# Design review: a nanobody against a primase-like DNA-binding domain protein from Hyphomicrobium

## The starting design and how it sits

The target is a primase-like DNA-binding domain-containing protein from Hyphomicrobium, possibly only one domain of it. The binder is a nanobody, a single antibody domain that reaches its target mainly through three loops, CDR1 to CDR3. Every structure here is a computed model, and every effect on binding is an estimate that no experiment has tested. Residues are numbered sequentially along each chain shown, not by an antibody scheme.

Target sequence: MGDKVEELGWQVATFAADRLHPDEYSCVGSSAVWEAYLAWCRERHAVPLAFAVFHNEFEKVAEAVGMKRRQVGAHVNYDGVRVESTVTA

Starting binder sequence: EVQLVESGGGLVQPGGSLRLSCAASGYTFSAYSNGWYRQAPGKGREFVAAISSRGSTIYADSVKGRFTISRDNSKNTVYLQMNSLRAEDTAVYYCAASDGSSPYLAYWGQGTQVTVSS

The two are predicted to dock like this:
């Protein structure tokens, strides 16, 4: 039947496909990723995941697609990607 | 209702190619993101590739350079071109779709078996 499966990362993977782009000269911080995710959800009238849940699922997606994770103090950066900013009014 | 029907799976030798198709109906195809996941025996479901409604793509590191996801909005179909197949690509491949309206709601096909074996 191909029934719904608990794939909390499914939404996050589709967000990543739409808003994260390879760019060897860029990096993006976890807070910028979170803000882009919230904007992405607003555009779709979607209820976003809680921050901690989103972050956990995003880490799984980042690992799966080979983003280079770098801990910087209390923050996480992802090298080699840029996030497409959605300008909100 | 949303339906996703995968096809194109089969038995292929290492180094071979297959093209999977996912025919979609019951939603506005151009507004959805689509993806492929796979599940090998004894493993959990693994992300393979996704394509956004705008055509941007992202790939699992394990398939980069070998697999290509694409979509044809005129045919409401998502494709996965798989080249240079390896034994570890053996799995059931699932097409998935979501417009992102819910983090817990995704539509899945029933899967198509891909077996890479001598």
């Amino acid at each position: 039947m191909g029934d719904k499966v608990e794939e909390l990362g499914w939404q996050v993977a589709t967000f990543a496909a739409d808003r994260l782009h390879p760019d060897e000269y860029s990096c993006v911080g976890s807070s910028a990723v979170w803000e882009a995710y919230l904007a992405w959800c607003r555009e779709r009238h979607a209820v976003p995941l809680a921050f901690a849940v989103f972050h956990n699922e995003f880490e799984k997606v980042a690992e799966a697609v080979g983003m280079k994770r770098r801990q910087v103090g209390a923050h996480v950066n992802y090298d080699g990607v840029r996030v497409e900013s959605t300008v909100t009014a | 209702e949303v339906q996703l029907v995968e096809s194109g799976g089969g038995l292929v030798q290492p180094g071979g190619s297959l093209r999977l198709s996912c025919a979609a109906s019951g939603y506005t195809f151009s507004a959805y993101s689509n993806g492929w996941y796979r599940q090998a025996p004894g493993k959990g479901r693994e992300f393979v590739a996704a394509i956004s409604s705008r055509g941007s793509t992202i790939y699992a590191d394990s398939v980069k350079g070998r697999f290509t996801i694409s979509r044809d909005n005129s045919k409401n179909t998502v494709y996965l071109q798989m080249n240079s197949l390896r034994a570890e690509d053996t799995a059931v491949y699932y097409c998935a779709a979501s417009d992102g309206s819910s983090p817990y709601l995704a539509y899945w096909g029933q899967g198509t078996q891909v077996t890479v074996s001598s």

In the starting model, the nanobody covers target helices and the loops beside them. Three regions matter. Target Trp10 lies against binder Tyr37, Ala96, Ser98 and Ala106. A greasy patch of target Ala16, Ala17 and Val65 receives binder Ile58, while binder Phe47 covers Ala13 and Val65. At a charged edge, binder Arg54 forms salt bridges with target Asp18 and Glu84, and binder Ser52 hydrogen-bonds to Asp18.

Each variant below is compared with the template, meaning the best design so far. The template changes only when a variant is predicted to beat it.

## Ser98Gly + Leu105Pro

Both substitutions are in CDR3. The modeled complex suggests that Ser98Gly + Leu105Pro, versus the template, leaves binding to the target about the same, so the template stays. Ser98 rests on target Trp10, and Gly98 only grazes it. Leu105 has no steady contact, whereas Pro105 reaches Trp10. One contact perhaps makes up for the other.

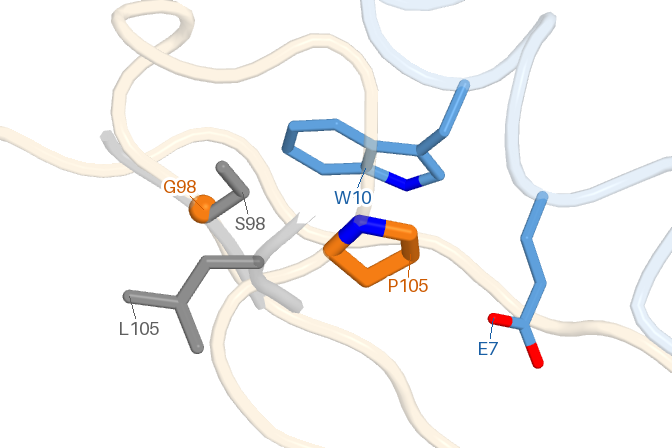
Ser98Gly and Leu105Pro near target Glu7 and Trp10, with old side chains in gray, new ones in orange and target residues in blue. Throughout, dashed lines are the polar contacts of just the one model drawn; the text follows the consensus of the predictions, so the two can differ.

## Ser56Ala + Thr57Leu + Tyr59Trp

These three neighbors are in CDR2. The variant is predicted to lose affinity, and the template is kept. All three original residues make only glancing contacts: Ser56 with target Ala17, Asp18 and His21, Thr57 with Ala17, and Tyr59 with Val65. The variant has no reliably modeled placement, so its new contacts cannot be read, and the light original ones do not explain the loss.

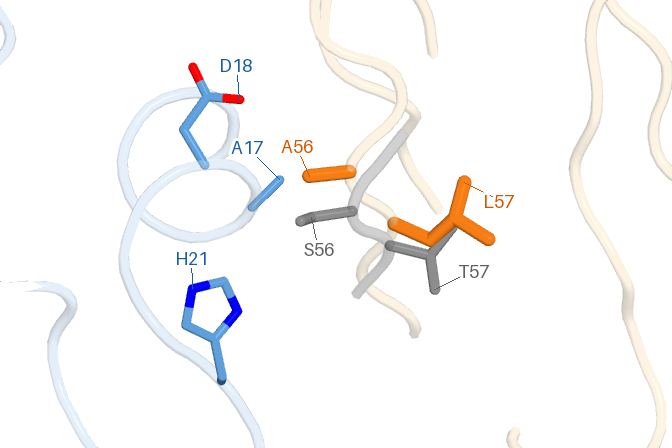
Ser56Ala and Thr57Leu near target Ala17, Asp18 and His21.

## Asp99Thr + Gly100Leu + Ser101Val

This variant alters three consecutive CDR3 residues. Computed for Asp99Thr + Gly100Leu + Ser101Val: weaker binding to the target. The template stands. Gly100 uses its backbone to hydrogen-bond to target Gln11, while Asp99 brushes Arg44 and Ser101 brushes Ala46 and Val47. The variant's pose is uncertain, but leucine's bulk may disturb the spot where glycine fits.

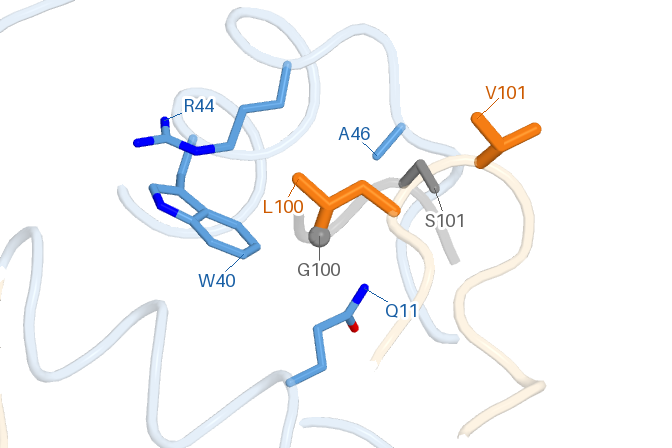
Gly100Leu and Ser101Val near target Gln11, Trp40, Arg44 and Ala46.

## Ser101Arg

This is a single substitution in CDR3. Relative to the template, Ser101Arg seems to leave complex formation with the target essentially unaffected, and it is not carried forward. Ser101 lightly touches target Ala46 and Val47; Arg101 lightly touches Arg44, His45 and Ala46. The longer side chain finds no firm partner, perhaps partly because Arg44 carries the same charge.

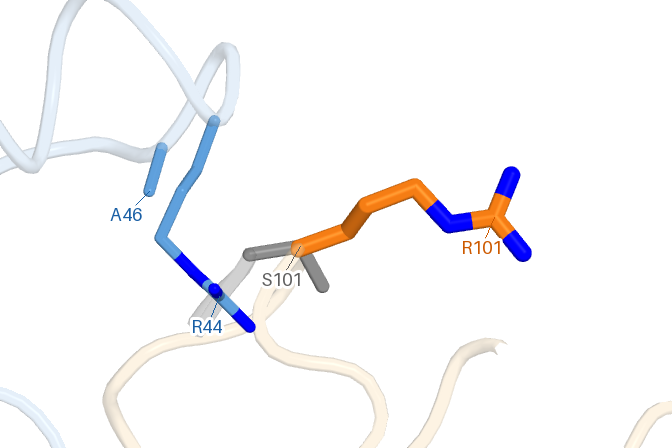
Ser101Arg near target Arg44 and Ala46.

## Ser33Ala + Ser52Tyr + Ser102Ile

One serine is replaced in each CDR. The modeled complex suggests that Ser33Ala + Ser52Tyr + Ser102Ile, versus the template, greatly loosens binding to the target, and the template remains. Ser33 sits on target Thr14, Ser52 hydrogen-bonds to Asp18, and Ser102 just reaches Gln11. No dependable pose is available for the variant. The large tyrosine may not fit where a small serine meets Asp18, though the three effects cannot be separated.

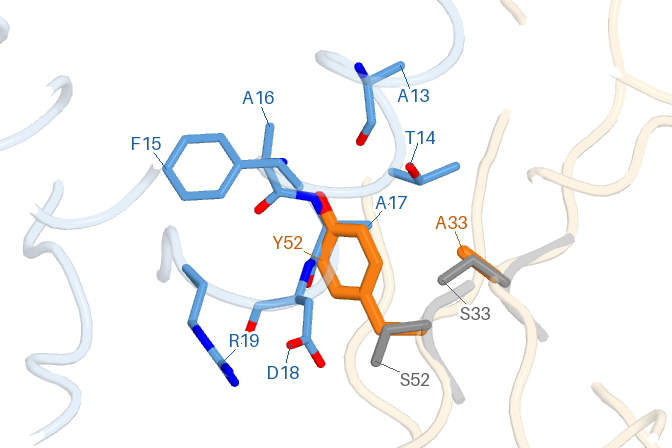
Ser52Tyr and Ser33Ala near target Ala13, Thr14, Phe15, Ala16, Ala17, Asp18 and Arg19, with the variant laid onto the earlier design's pose.

## Ser56Trp + Ser101Glu + Ala106Val

The first substitution is in CDR2, the others in CDR3. This variant is predicted to lose a great deal of affinity, leaving the template in place. Ser56 and Ser101 have only light contacts, but Ala106 sits against target Trp10. The variant's placement is unreliable. Added bulk at position 106 may crowd that contact, but nothing here isolates it from the other two changes.

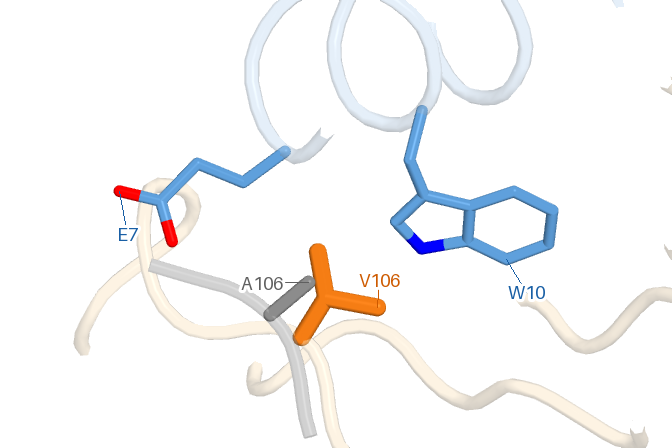
Ala106Val near target Glu7 and Trp10.

## Ser52Asp + Tyr59Leu + Leu105Tyr

Two CDR2 residues and one in CDR3 change together. Computed for Ser52Asp + Tyr59Leu + Leu105Tyr: far weaker binding to the target. The template is retained. Ser52 hydrogen-bonds to target Asp18, Tyr59 grazes Val65, and Leu105 has no steady contact. The model does not settle on a trustworthy pose. A likely contributor is charge: Asp52 would put a second negative group beside Asp18.

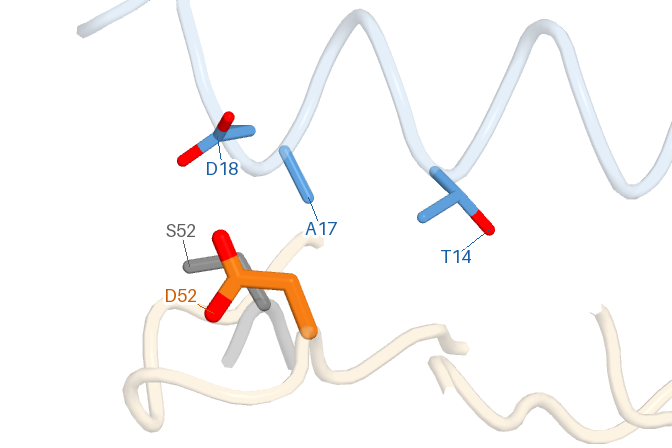
Ser52Asp near target Thr14, Ala17 and Asp18.

## Ser98Trp + Leu105Trp

Two tryptophans enter CDR3. Relative to the template, Ser98Trp + Leu105Trp seems to leave complex formation with the target about as it was, so neither is kept. Trp98 stays on target Trp10, and Trp105 newly covers Lys4, Val5 and Glu6. Binder Tyr104 and Ala106 also gain backbone pairings with Glu7 and Val5. Against this, Arg54 loses its hydrogen bond to the backbone of Asp18, and Gly100 loses its bond to Gln11. The gains and losses may cancel.

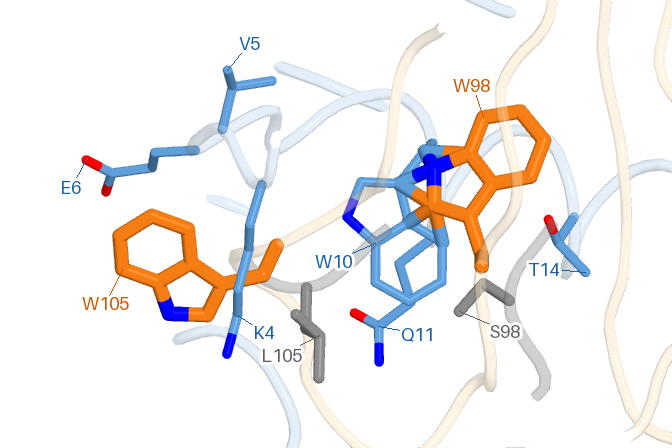
Ser98Trp and Leu105Trp near target Lys4, Val5, Glu6, Trp10, Gln11 and Thr14.

## Ser52Leu + Gly100Leu

A leucine goes into CDR2 and another into CDR3. The modeled complex suggests that Ser52Leu + Gly100Leu, versus the template, loosens binding to the target, and the template holds. Both original residues make hydrogen bonds, Ser52 to target Asp18 and Gly100, through its backbone, to Gln11. The new pose is not reliable enough to show what replaces them. Leucine's side chain cannot hydrogen-bond to Asp18, which may account for part of the loss.

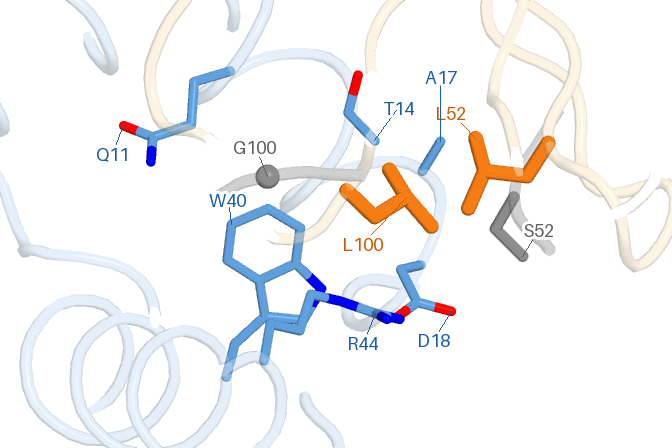
Gly100Leu and Ser52Leu near target Gln11, Thr14, Ala17, Asp18, Trp40 and Arg44.

## Ser56Tyr + Tyr107Val

This pair joins a CDR2 change to a CDR3 change. The variant is predicted to gain affinity, and it becomes the new template. Ser56 only skims target Ala17, Asp18 and His21, while Tyr56 lies firmly against His21. Position 107 has no steady target contact before or after. The aromatic contact with His21 is the plausible source of the gain, although Tyr107Val was not tested separately.

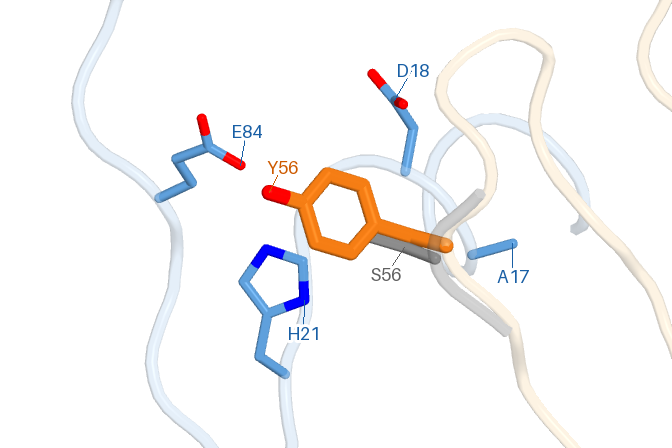
Ser56Tyr near target Ala17, Asp18, His21 and Glu84.

## Ser53Asp + Tyr56Ser

Made on the new template, this CDR2 pair returns position 56 to serine and changes position 53. Computed for Ser53Asp + Tyr56Ser: far weaker binding to the target. The template keeps Tyr56. That residue's contact with target His21 is at stake, while Ser53 merely touches Arg44. The variant lacks a reliable pose. Losing the aromatic ring may hurt, but the share due to Asp53 is unknown.

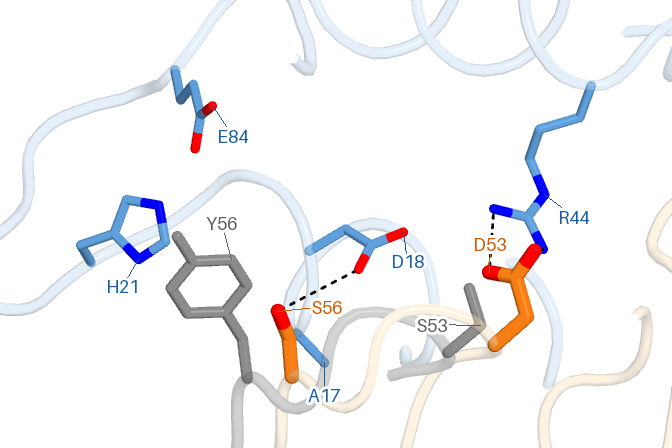
Tyr56Ser and Ser53Asp near target Ala17, Asp18, His21, Arg44 and Glu84.

## Gly35Lys + Tyr56Trp + Ser98Thr

Here one residue changes in each CDR. Relative to the template, Gly35Lys + Tyr56Trp + Ser98Thr seems to strongly disfavor complex formation with the target, so the template is unchanged. Gly35 and Ser98 both face target Trp10, the first only lightly, and Tyr56 covers His21. The model offers no trustworthy placement. A long, charged lysine is a poor match for the tight space glycine occupies near Trp10, which may be one cause among three.

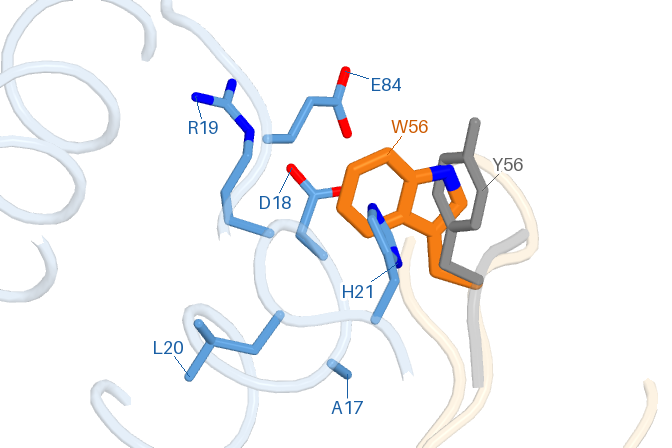
Tyr56Trp near target Ala17, Asp18, Arg19, Leu20, His21 and Glu84, with the variant laid onto the earlier design's pose.

## Asn34Ser + Ile58Leu + Ser101Asp

The changes fall in CDR1, CDR2 and CDR3. The modeled complex suggests that Asn34Ser + Ile58Leu + Ser101Asp, versus the template, tightens binding to the target, and all three are carried forward. Leu58 covers the same target Ala16, Ala17 and Val65 as Ile58. Ser34 grazes Trp10 just as Asn34 does, and Asp101 gives up light touches on Arg44 and Ala46. Binder Tyr104 gains a backbone pairing with Glu7. These contacts do not show which substitution helps.

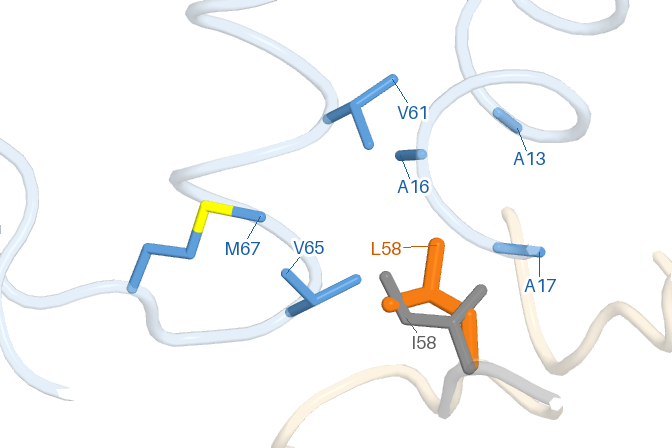
Ile58Leu near target Ala13, Ala16, Ala17, Val61, Val65 and Met67.

## Arg54Trp

This single CDR2 substitution is made on the updated template. The variant is predicted to lose a large amount of affinity, and Arg54 stays. Arg54 forms salt bridges with target Asp18 and Glu84 and hydrogen-bonds to the backbone of Asp18, despite lying near the like-charged Arg19. Trp54 instead rests on Val87 and Thr88. Ser33 gains a hydrogen bond to Asp18, but Ser52 loses its own. Tryptophan cannot replace arginine's positive charge, the likely reason for the drop.

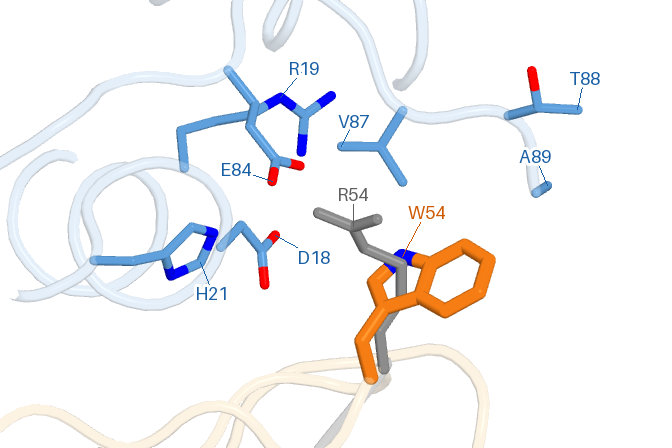
Arg54Trp near target Asp18, Arg19, His21, Glu84, Val87, Thr88 and Ala89.

## Tyr59Trp

This is another lone CDR2 substitution. Computed for Tyr59Trp: weaker binding to the target. Tyr59 is kept. Tyrosine only skims target Val65, and tryptophan only skims Ala64 and Val65. Elsewhere, binder Arg45 gains a salt bridge with Glu7, while Ala50 loses its contact with Trp10 and Ser52 its hydrogen bond to Asp18. The larger ring may shift the binder slightly, at the expense of those contacts.

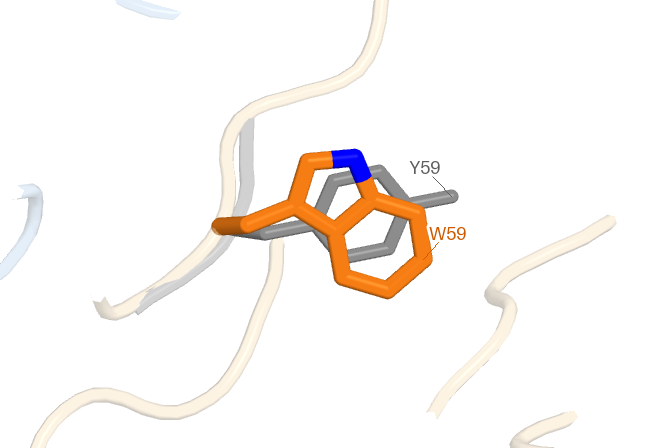
Tyr59Trp, with no target residue close enough to be drawn.

## Ala96Ile

This substitution sits at the start of CDR3. Relative to the template, Ala96Ile seems to strongly favor complex formation with the target, and it becomes the new template. Both residues lie on target Trp10, but isoleucine offers more hydrophobic surface, the likely source of the gain. Ser52 also reaches Ala17, and Tyr104 reaches Ala46. The improvement is predicted even though Ala106 leaves Trp10 and Trp108 loses contacts with Asp3 and Val5.

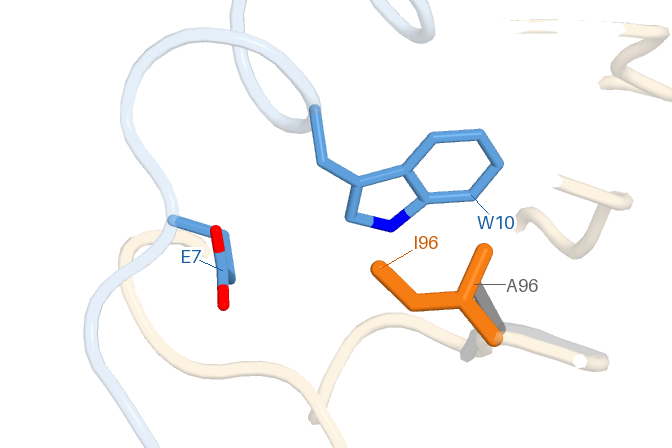
Ala96Ile near target Glu7 and Trp10.

## Leu58Asp + Leu105Gly

A CDR2 leucine and a CDR3 leucine are both replaced. The modeled complex suggests that Leu58Asp + Leu105Gly, versus the template, greatly loosens binding to the target, so both leucines remain. Leu58 covers target Ala16, Ala17 and Val65, and Leu105 now rests on Lys4 and Glu6. The variant has no dependable pose. A charged aspartate suits the greasy patch poorly, though the loss of Leu105 may also count.

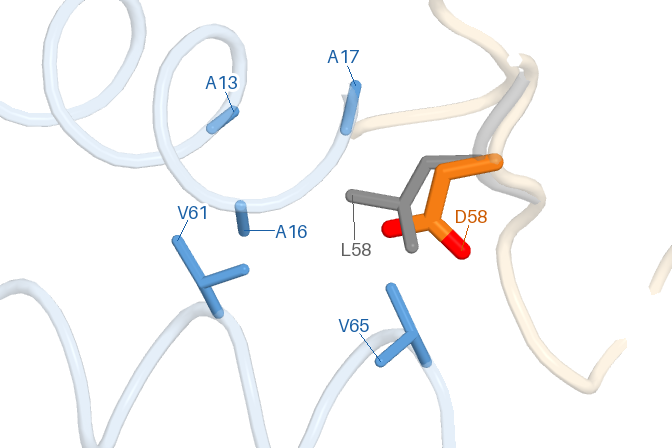
Leu58Asp near target Ala13, Ala16, Ala17, Val61 and Val65, with the variant laid onto the earlier design's pose.

## Pro103Ala

This CDR3 substitution is tested alone. The variant is predicted to keep roughly the same affinity, and the template retains proline. Pro103 lies on target Ala46; Ala103 has no steady contact, and neighboring Tyr104 also leaves Ala46. Losing those contacts appears to cost little, which suggests that they contribute only modestly.

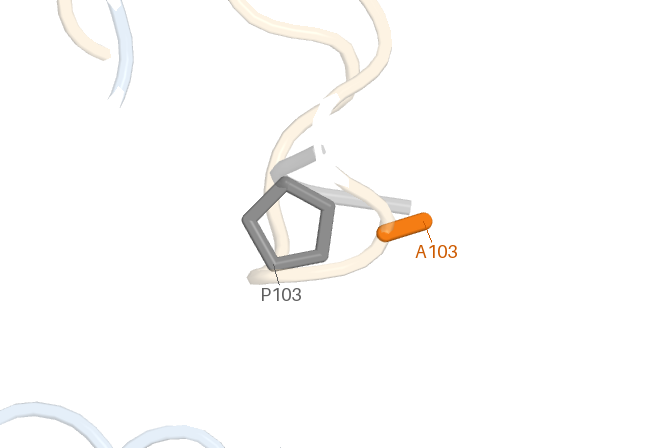
Pro103Ala, with the old binder laid onto the new pose and no target residue close enough to be drawn.

## Ala50Tyr + Pro103Tyr

Two tyrosines are introduced, one in CDR2 and one in CDR3. Computed for Ala50Tyr + Pro103Tyr: far weaker binding to the target. The template is kept. Ala50 sits against target Trp10 and Pro103 against Ala46. The variant's pose is unreliable. A bulky ring at position 50 may crowd Trp10, but the pair does not separate the two effects.

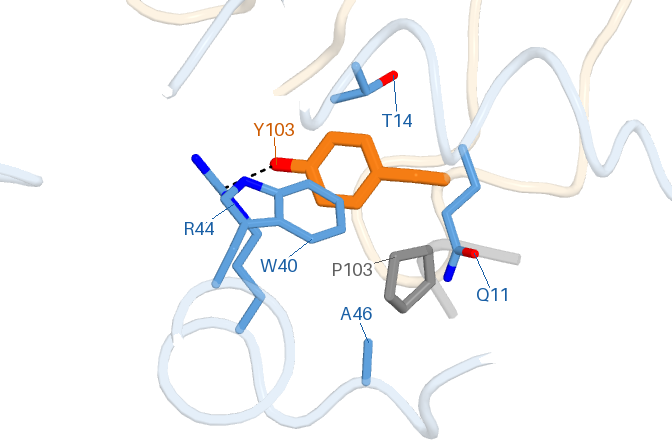
Pro103Tyr near target Gln11, Thr14, Trp40, Arg44 and Ala46.

## The final design

The overall best is the Ala96Ile variant, which also carries Asn34Ser, Ser56Tyr, Ile58Leu, Ser101Asp and Tyr107Val. It is predicted to bind far better than the starting design, and its interface is modeled with confidence.

Final binder sequence: EVQLVESGGGLVQPGGSLRLSCAASGYTFSAYSSGWYRQAPGKGREFVAAISSRGYTLYADSVKGRFTISRDNSKNTVYLQMNSLRAEDTAVYYCIASDGDSPYLAVWGQGTQVTVSS

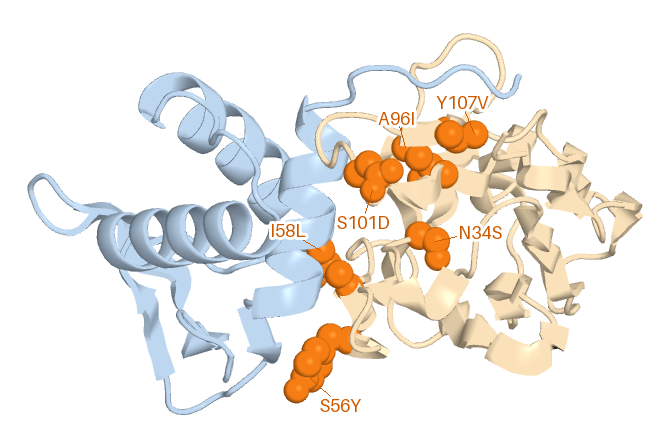
The whole final complex, with the target in pale blue, the binder in pale orange and the side chains that differ from the start shown as orange spheres.

## What this target wants from a binder

The predictions favor a hydrophobic side chain at position 96, against target Trp10. Ala96Ile is the clearest single gain. Space nearby seems limited: the variants with Gly35Lys, Ala50Tyr or Ala106Val all fare far worse, though always in company.

Position 54 needs a positive charge for target Asp18 and Glu84, as Arg54Trp shows on its own. Beside it, serine is the best choice seen at position 52. Tyrosine, aspartate and leucine all appear in losing variants, but never alone.

Position 58 favors leucine or isoleucine over the patch of Ala16, Ala17 and Val65, and a charge there is best avoided. Position 56 favors tyrosine against His21. Tryptophan does not look like a safe stand-in, since both variants carrying it lose, again with other changes present. Position 59 should stay tyrosine, because tryptophan alone weakens predicted binding.

In CDR3, glycine is the safer choice at position 100, where both leucine variants lose alongside other edits. Position 103 tolerates alanine, and position 101 tolerates arginine. Position 101 also accepts aspartate within a winning trio, so its own effect remains open. Wide new contacts are no guarantee either: the two tryptophans at positions 98 and 105 gain surface but no predicted affinity. The predictions favor protecting the Asp18 contacts and filling the space over Trp10 before adding bulk elsewhere.